User: The target is bacterial large ribosomal subunit protein uL29: MSKIADFKELTIKELEARKSELRHEAFNLRIQQQGGQLEKPHLLRSIRRDAARIETVLAEKRNAAKSAK

The starting binder is a nanobody, numbered sequentially along its chain: QVQLVESGGGLVQAGDSLRVSCAGSGFSFSLYTMGWFRQAPGKEREFVASISVKGKTNYADSVRGRFTISRDNAESMMYLQMNSLKPEDTAVYYCAASIILSGDLDDPDDVLYWGQGTQVTVSS

Modelled complex:
């Protein structure tokens, strides 16, 4: 299953909630990194990648909604 | 604080059924992919089952058809129903959670949160 396809199945509200939660998790991981305690640094990269995909899908859904009006 | 607390483990005989539970708190449970891993003595922790935010399930081949994963987002609970248990199912079973959607939660390196584990022992 394509990773971007998983995000496209979500509604705008679901994507916004996920974006907020990802921001929270990234903050927690950055605190661990600043303290030298981040054992899995690839998680920060994965969170950033997911956040970027969410922004792309949100933009597409919001533009489609505008065009349909 | 994020907590994942497993319960329901125990000693059973081969052929028995057992249900283990995972209670999640301190995070938005419904936004996380949830899963079960297990670790037998002397072995690496291995994937057992996962359930996506939309309820799509995935199972390791060794448990497919015998185990059923489910979730109750309203109660922040995840369950693993284990039927037709075998001695090789003996392990500590761990609850796992990740917000990262780009993984299937079958790789322990993608897990953000682990529970403390519950022991399941299946005697012959």
């Amino acid at each position: 299953m394509s990773k971007i396809a998983d995000f496209k199945e979500l509604t705008i509200k679901e994507l916004e909630a996920r974006k907020s939660e990802l921001r929270h998790e990234a903050f927690n991981l950055r605190i661990q990194q600043q303290g030298g305690q981040l054992e899995k640094p690839h998680l920060l990269r994965s969170i950033r990648r997911d956040a970027a995909r969410i922004e792309t899908v949100l933009a597409e859904k919001r533009n489609a909604a505008k065009s349909a009006k | 604080q994020v907590q994942l607390v497993e319960s329901g483990g125990g000693l059973v005989q081969a052929g028995d059924s057992l249900r283990v539970s995972c209670a999640g708190s301190g995070f938005s449970f419904s936004l996380y992919t949830m899963g079960w891993f297990r670790q037998a003595p002397g072995k690496e922790r291995e994937f057992v089952a996962s359930i996506s935010v939309k309820g799509k399930t995935n199972y390791a081949d060794s448990v497919r058809g015998r185990f059923t994963i489910s979730r109750d987002n309203a109660e922040s609970m995840m369950y693993l129903q284990m039927n037709s248990l075998k001695p090789e199912d003996t392990a500590v079973y761990y609850c796992a959670a990740s917000i990262i959607l780009s993984g299937d939660l079958d790789d322990p390196d993608d897990v953000l949160y682990w529970g403390q584990g519950t022991q399941v022992t299946v005697s012959s």

Advisor: All structures and binding outcomes here are model predictions, so experiments could show something different.

User: Would S28A strengthen the binder's grip on the target?

Advisor: No, predicted binding stays roughly where it was. Ser28, in CDR1, hydrogen-bonds to the target's Glu21, whereas alanine has no hydroxyl and only grazes it. The binder's Leu112 meanwhile picks up target Leu29. The serine's bond seems dispensable, and the starting design remains the incumbent.

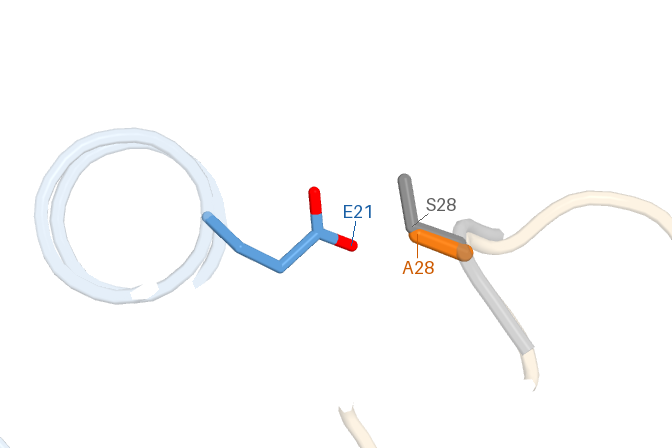
S28A beside target Glu21, with the old side chain gray, the new one orange and the target's residues blue. Dashes in these pictures mark polar contacts in a single prediction; the text counts only contacts that most of the models share.

User: Is the binder worse than the incumbent after L31I?

Advisor: Yes, it is predicted to bind far worse. Leu31 in CDR1 lies against Ala17 and Glu21 on a target helix, and its backbone hydrogen-bonds to target Arg18. With isoleucine, the binder cannot be placed reliably, so there are no new contacts to compare. Branching next to the backbone may fit poorly here.

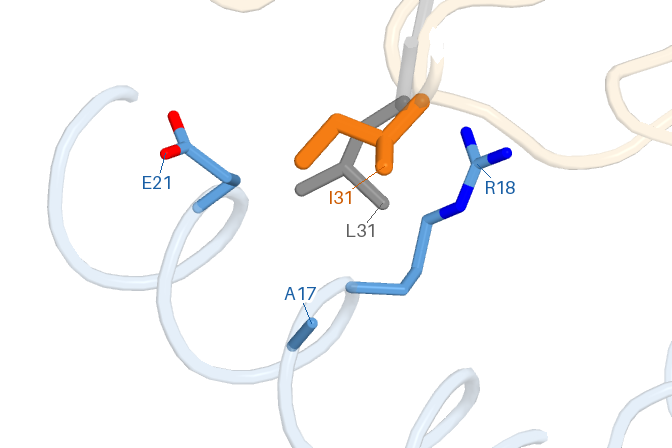
L31I with target Ala17, Arg18 and Glu21.

User: After V111N, does binding go down?

Advisor: No, it stays level in the predictions. Val111 in CDR3 only brushes the target's Lys40 and Leu43. Asparagine makes a backbone hydrogen bond to Lys40, but this brings no clear benefit, and the replacement is not kept.

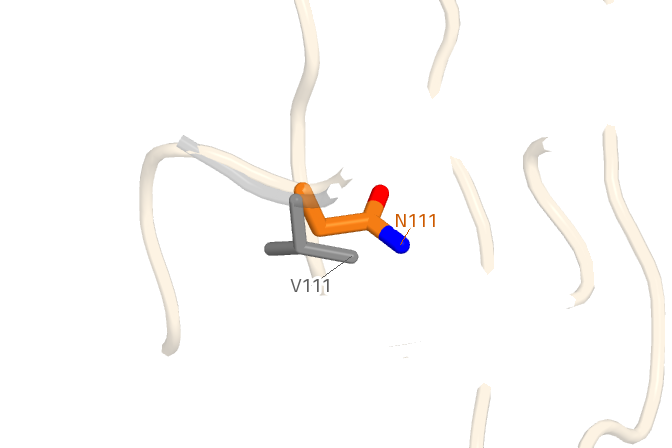
V111N, with no target residue near enough to be drawn.

User: With L112F, would you call the binder stronger or weaker?

Advisor: Stronger, as modelled. Leu112 in CDR3 rests against target Glu25, while phenylalanine also reaches Leu29, Leu43 and Ile47. The larger ring probably covers a hydrophobic patch that leucine cannot span. The binder's Ile99 also gains contact with Glu25, although its Ser28 loses the bond to target Glu21. This variant becomes the incumbent.

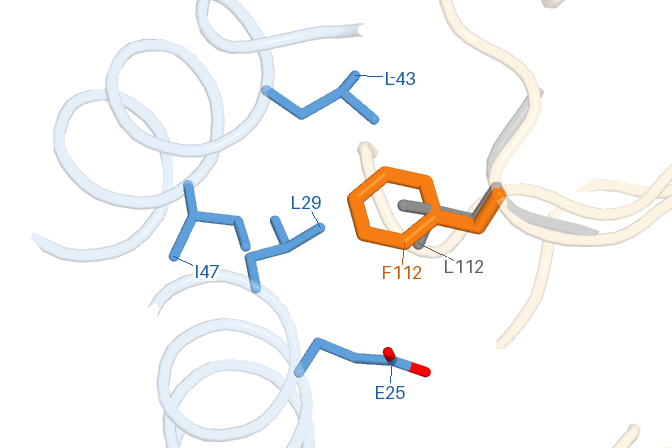
L112F with target Glu25, Leu29, Leu43 and Ile47.

User: Would L31E tighten the grip?

Advisor: No, it weakens the predicted grip. Glutamate keeps the backbone bond to target Arg18 and adds a salt bridge to it, but gives up leucine's contact with Ala17. The binder's Tyr32 also loses its hydrogen bond and packing with target Glu21, though Ser28 regains its bond there. An acid so close to Glu21 may cost more than the salt bridge returns.

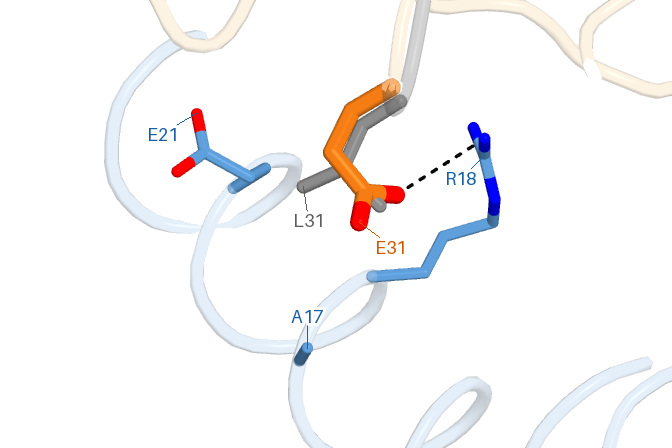
L31E with target Ala17, Arg18 and Glu21.

User: Does L101Q leave a worse binder than the incumbent?

Advisor: Yes, it is expected to bind worse. Leu101 in CDR3 nestles against the target's Asp6, Phe7 and Arg18, with a backbone hydrogen bond to Asp50. Glutamine retains all of this except the Asp6 contact. Its polar amide is probably a poorer partner for the Phe7 ring and the carbon stretch of Arg18.

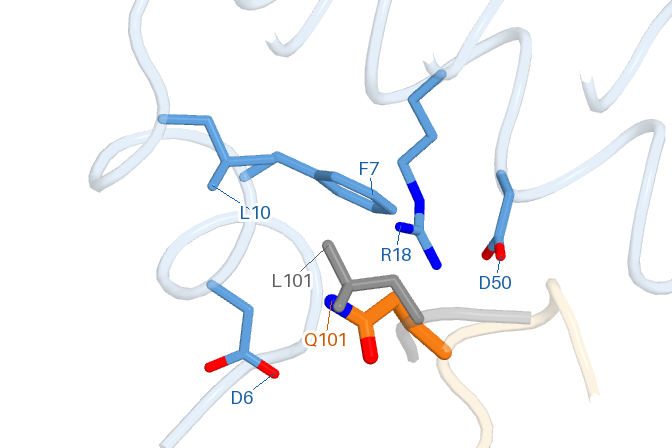
L101Q with target Asp6, Phe7, Leu10, Arg18 and Asp50.

User: Does binding drop after I100K?

Advisor: Yes, computed binding drops. Ile100 in CDR3 sits against Ser46, Ile47 and Asp50 on a target helix. Lysine merely skims Ser2, Ser46 and Asp50, forming no salt bridge. Next door, the binder's Leu101 loses its Arg18 contact and its bond to Asp50, which suggests that isoleucine helps seat this stretch of the loop.

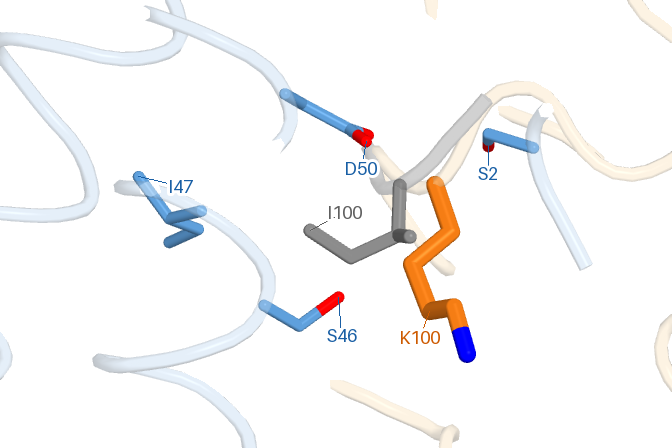
I100K with target Ser2, Ser46, Ile47 and Asp50.

User: And would I100E give a stronger or a weaker binder?

Advisor: Much weaker, by prediction. Glutamate leaves isoleucine's site for the target's N-terminus, touching Met1 and hydrogen-bonding to the backbone of Met1 and Ser2. The binder's Ile99 loses target Glu21 and Glu25, and Leu101 again loses its bond to Asp50. Neither charge suits this site, and repulsion from Asp50 may make the acid worse.

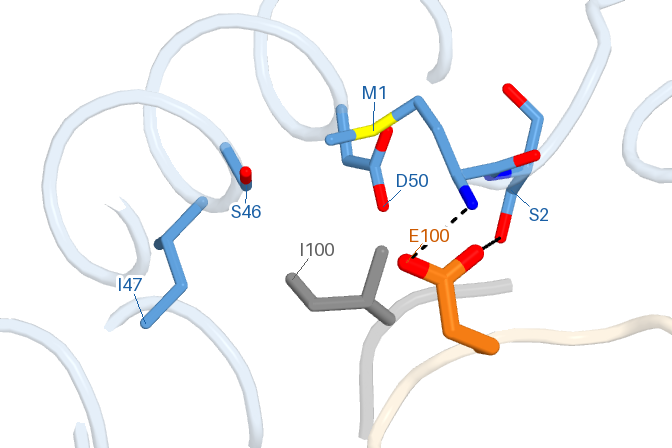
I100E with target Met1, Ser2, Ser46, Ile47 and Asp50.

User: Would L31M strengthen the hold on the target?

Advisor: No, modelled binding is about the same. Methionine preserves leucine's contacts with target Ala17 and Glu21 and the backbone bond to Arg18, and it also leans against Arg18. A flexible hydrophobic chain without isoleucine's early branch appears acceptable, but the incumbent keeps Leu31.

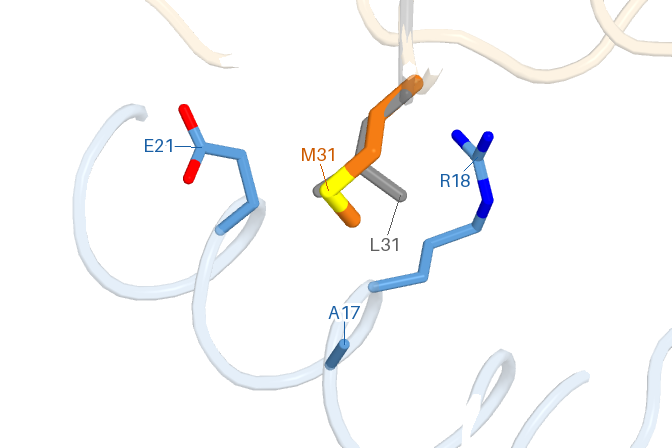
L31M with target Ala17, Arg18 and Glu21.

User: Is the binder any worse after F27I?

Advisor: Yes, far worse in the predictions. Neither phenylalanine nor isoleucine at this CDR1 position makes lasting contact with the target. Yet the binder's Tyr32 and Ile99 both lose their hold on target Glu21, while Leu101 gains a backbone bond to Ser2. The ring may support the loop shape that presents other residues to the target.

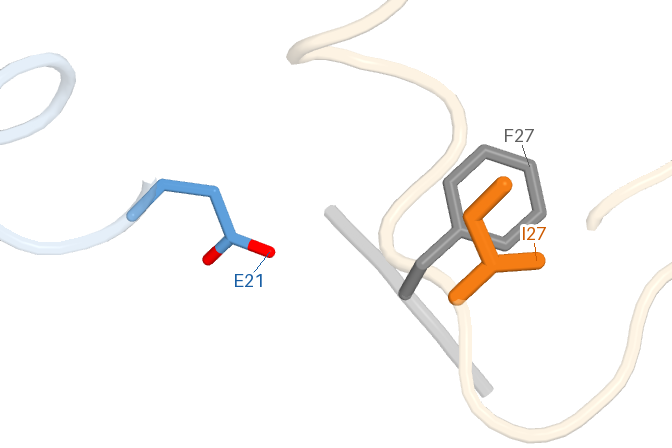
F27I with target Glu21.

User: After L101R, does binding go down?

Advisor: Yes, predicted binding falls sharply. Arginine loses all of leucine's contacts, with target Asp6, Phe7, Arg18 and Asp50, and rests against Met1 instead. The binder's Ser102 also loses its hydrogen bond to Asp50. Despite the nearby acids, a long positive side chain seems unsuited to a site bordered by Phe7 and Arg18.

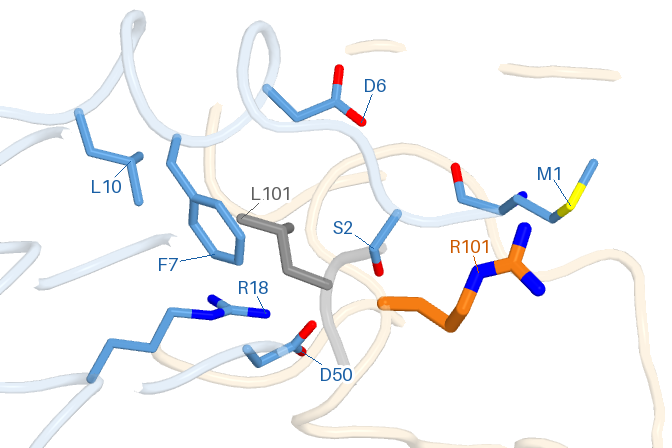
L101R with target Met1, Asp6, Phe7, Arg18 and Asp50 among the residues drawn.

User: If S98D were made, would the result be stronger or weaker?

Advisor: Stronger, according to the predictions. Neither serine nor aspartate at this CDR3 position keeps up a contact with the target. Elsewhere, the binder's Ser28 now hydrogen-bonds to target Glu21 through both backbone and side chain, while Phe112 loses target Leu29. Aspartate might influence the loop's shape, but the contacts leave the cause unclear. This variant, carrying L112F and S98D, becomes the incumbent.

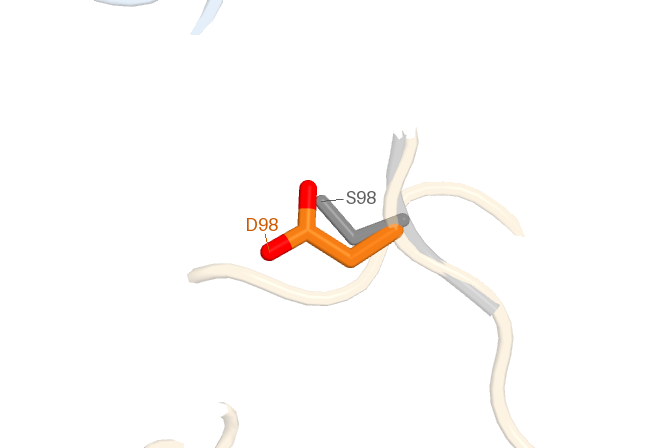
S98D, with no target residue close enough to appear.

User: Would I99M strengthen the grip?

Advisor: No, it greatly weakens the predicted grip. Ile99 in CDR3 fits against the target's Glu21 and Leu22 and makes a backbone hydrogen bond to Arg18. The methionine variant yields no trustworthy binding arrangement. It is still hydrophobic, so isoleucine's compact, branched shape may be what matters.

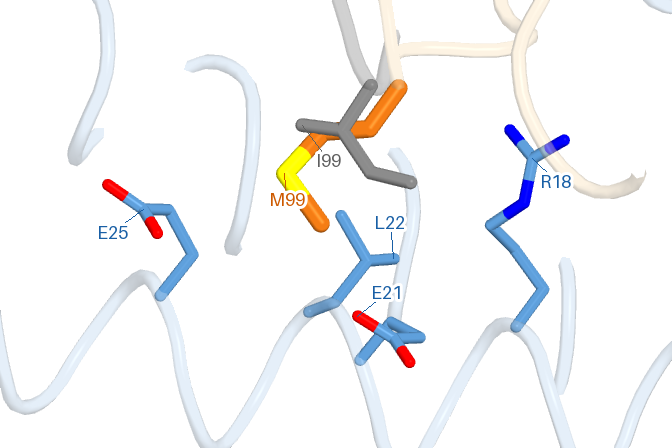
I99M with target Arg18, Glu21, Leu22 and Glu25.

User: Is the binder worse than the incumbent after F112N?

Advisor: Yes, it is computed to bind far worse. Phe112 covers target Glu25, Leu43 and Ile47, whereas asparagine has only a glancing contact with Glu25. The binder's Leu101 also loses target Asp6. A short polar side chain presumably leaves the hydrophobic patch uncovered.

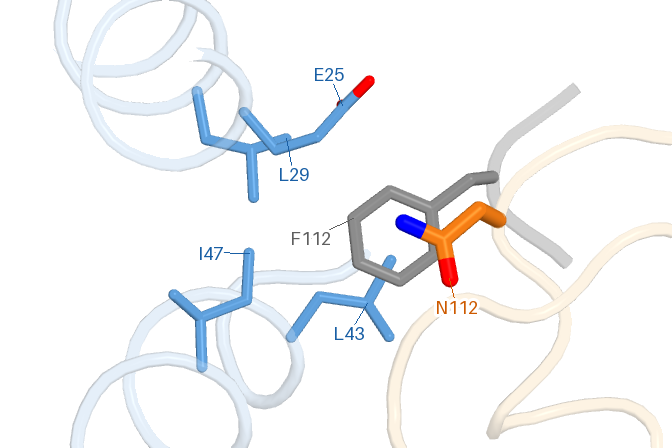
F112N with target Glu25, Leu29, Leu43 and Ile47.

User: Does binding decline with I99L?

Advisor: Yes, it declines steeply in the model. Leucine keeps isoleucine's contacts with target Arg18, Glu21 and Leu22 and even adds Glu25. The binder's Leu31 gains target Ala17, while Ser28 loses its backbone bond to Glu21. These changes hardly explain so large a drop. Taken with methionine, the result suggests a need for isoleucine's branch next to the backbone.

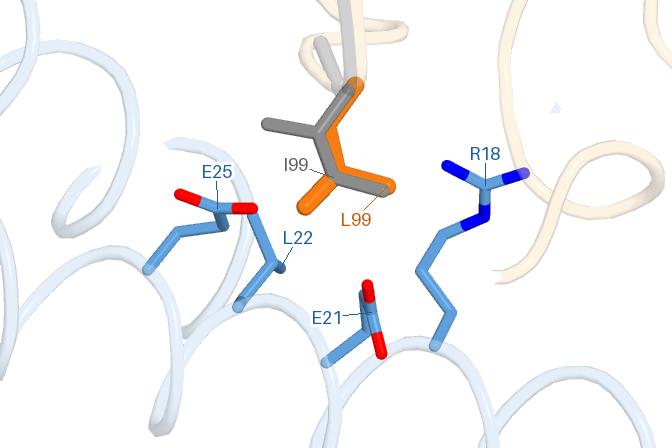
I99L with target Arg18, Glu21, Leu22 and Glu25.

User: Would F112L make the binder stronger or weaker?

Advisor: Weaker, as predicted. Leucine touches target Glu25 and Leu29 but misses Leu43 and Ile47, which the ring reaches. Other contacts shift too: the binder's Ile99 loses its backbone bond to target Arg18, and Lys54 in CDR2 moves its salt bridge from target Glu14 to Glu9. Phenylalanine thus keeps its advantage with Asp98 present.

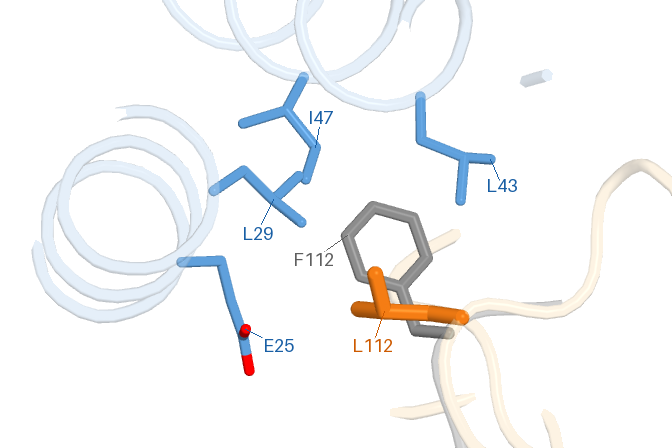
F112L with target Glu25, Leu29, Leu43 and Ile47.

User: Would V111Y improve the grip?

Advisor: No, the modelled grip is much weaker. In the incumbent, Val111 makes a backbone hydrogen bond to Lys40 in a target loop, and tyrosine keeps it without adding contacts. The binder's Ile99 loses target Glu21, while Lys54 gains Glu9. Since asparagine is tolerated in the starting design, bulk may be the problem, though the contacts do not establish that.

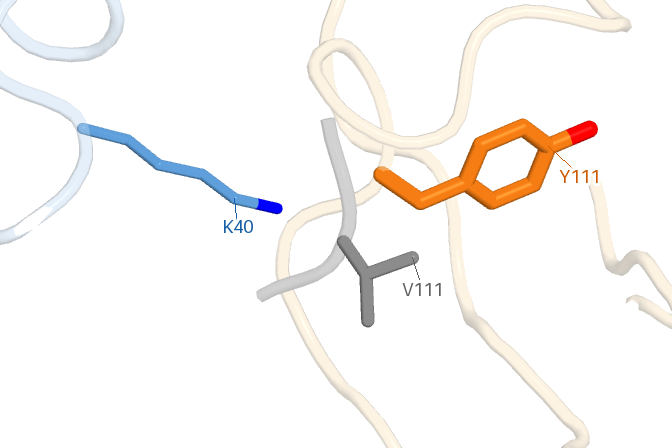
V111Y with target Lys40.

User: Does L101I make the binder worse than the incumbent?

Advisor: Yes, it is predicted to bind far worse. Isoleucine keeps leucine's contacts with target Phe7 and Arg18 and the backbone bond to Asp50 but, like glutamine, misses Asp6. The binder's Ser28 loses its backbone bond to target Glu21, while Leu31 and Phe112 gain Ala17 and Leu29. Such modest changes do not fully account for the loss, but hydrophobicity alone appears insufficient here.

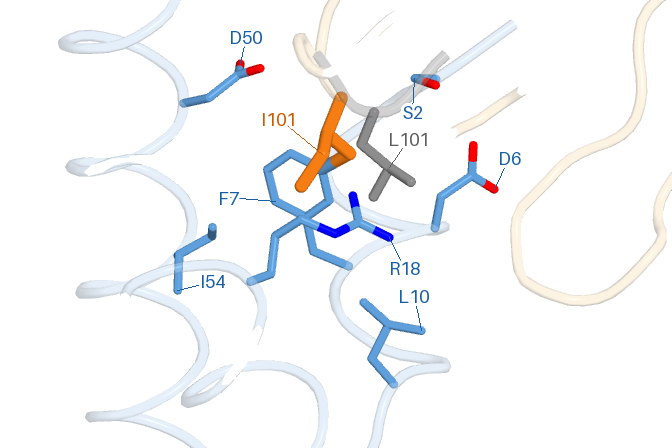
L101I with target Asp6, Phe7, Leu10, Arg18 and Asp50 among the residues drawn.

User: Which design comes out best overall?

Advisor: The one carrying L112F and S98D, which is predicted to bind far better than the start, with moderate confidence in its modelled interface: QVQLVESGGGLVQAGDSLRVSCAGSGFSFSLYTMGWFRQAPGKEREFVASISVKGKTNYADSVRGRFTISRDNAESMMYLQMNSLKPEDTAVYYCAADIILSGDLDDPDDVFYWGQGTQVTVSS

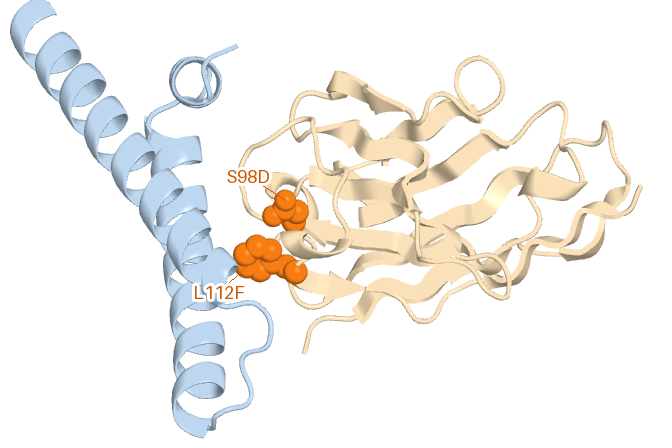
The whole final complex, with the target pale blue, the binder pale orange and the side chains changed by S98D and L112F as orange spheres.

User: What does this target want from a binder?

Advisor: The predictions favor closely fitted hydrophobic side chains from CDR3 against the target's helices. The binder's Ile99 meets target Glu21 and Leu22, Ile100 meets Ser46, Ile47 and Asp50, and Leu101 meets Asp6, Phe7 and Arg18. Position 112 does best with phenylalanine's large ring, which reaches target Leu43 and Ile47. In CDR1, position 31 accepts leucine or methionine. Away from direct contact, the binder's Phe27 and Asp98 are favored, possibly because they shape the loops.

Polar contacts surround this core. The binder's Tyr32 hydrogen-bonds to target Glu21 and Glu25, Tyr113 bonds to Glu25, Lys54 pairs with Glu14, and residues 108 to 111 bond to Lys40 and His42. No variant tests those tyrosines or that lysine directly, and the hydroxyl of the binder's Ser28 appears optional in the starting design.

The predictions argue against charge at binder positions 100 and 101, an acid at 31, polar amides at 101 and 112, and a bulky ring at 111. They also disfavor exchanging leucine and isoleucine at 31, 99 and 101, or placing methionine at 99, so side-chain shape seems to count alongside hydrophobicity.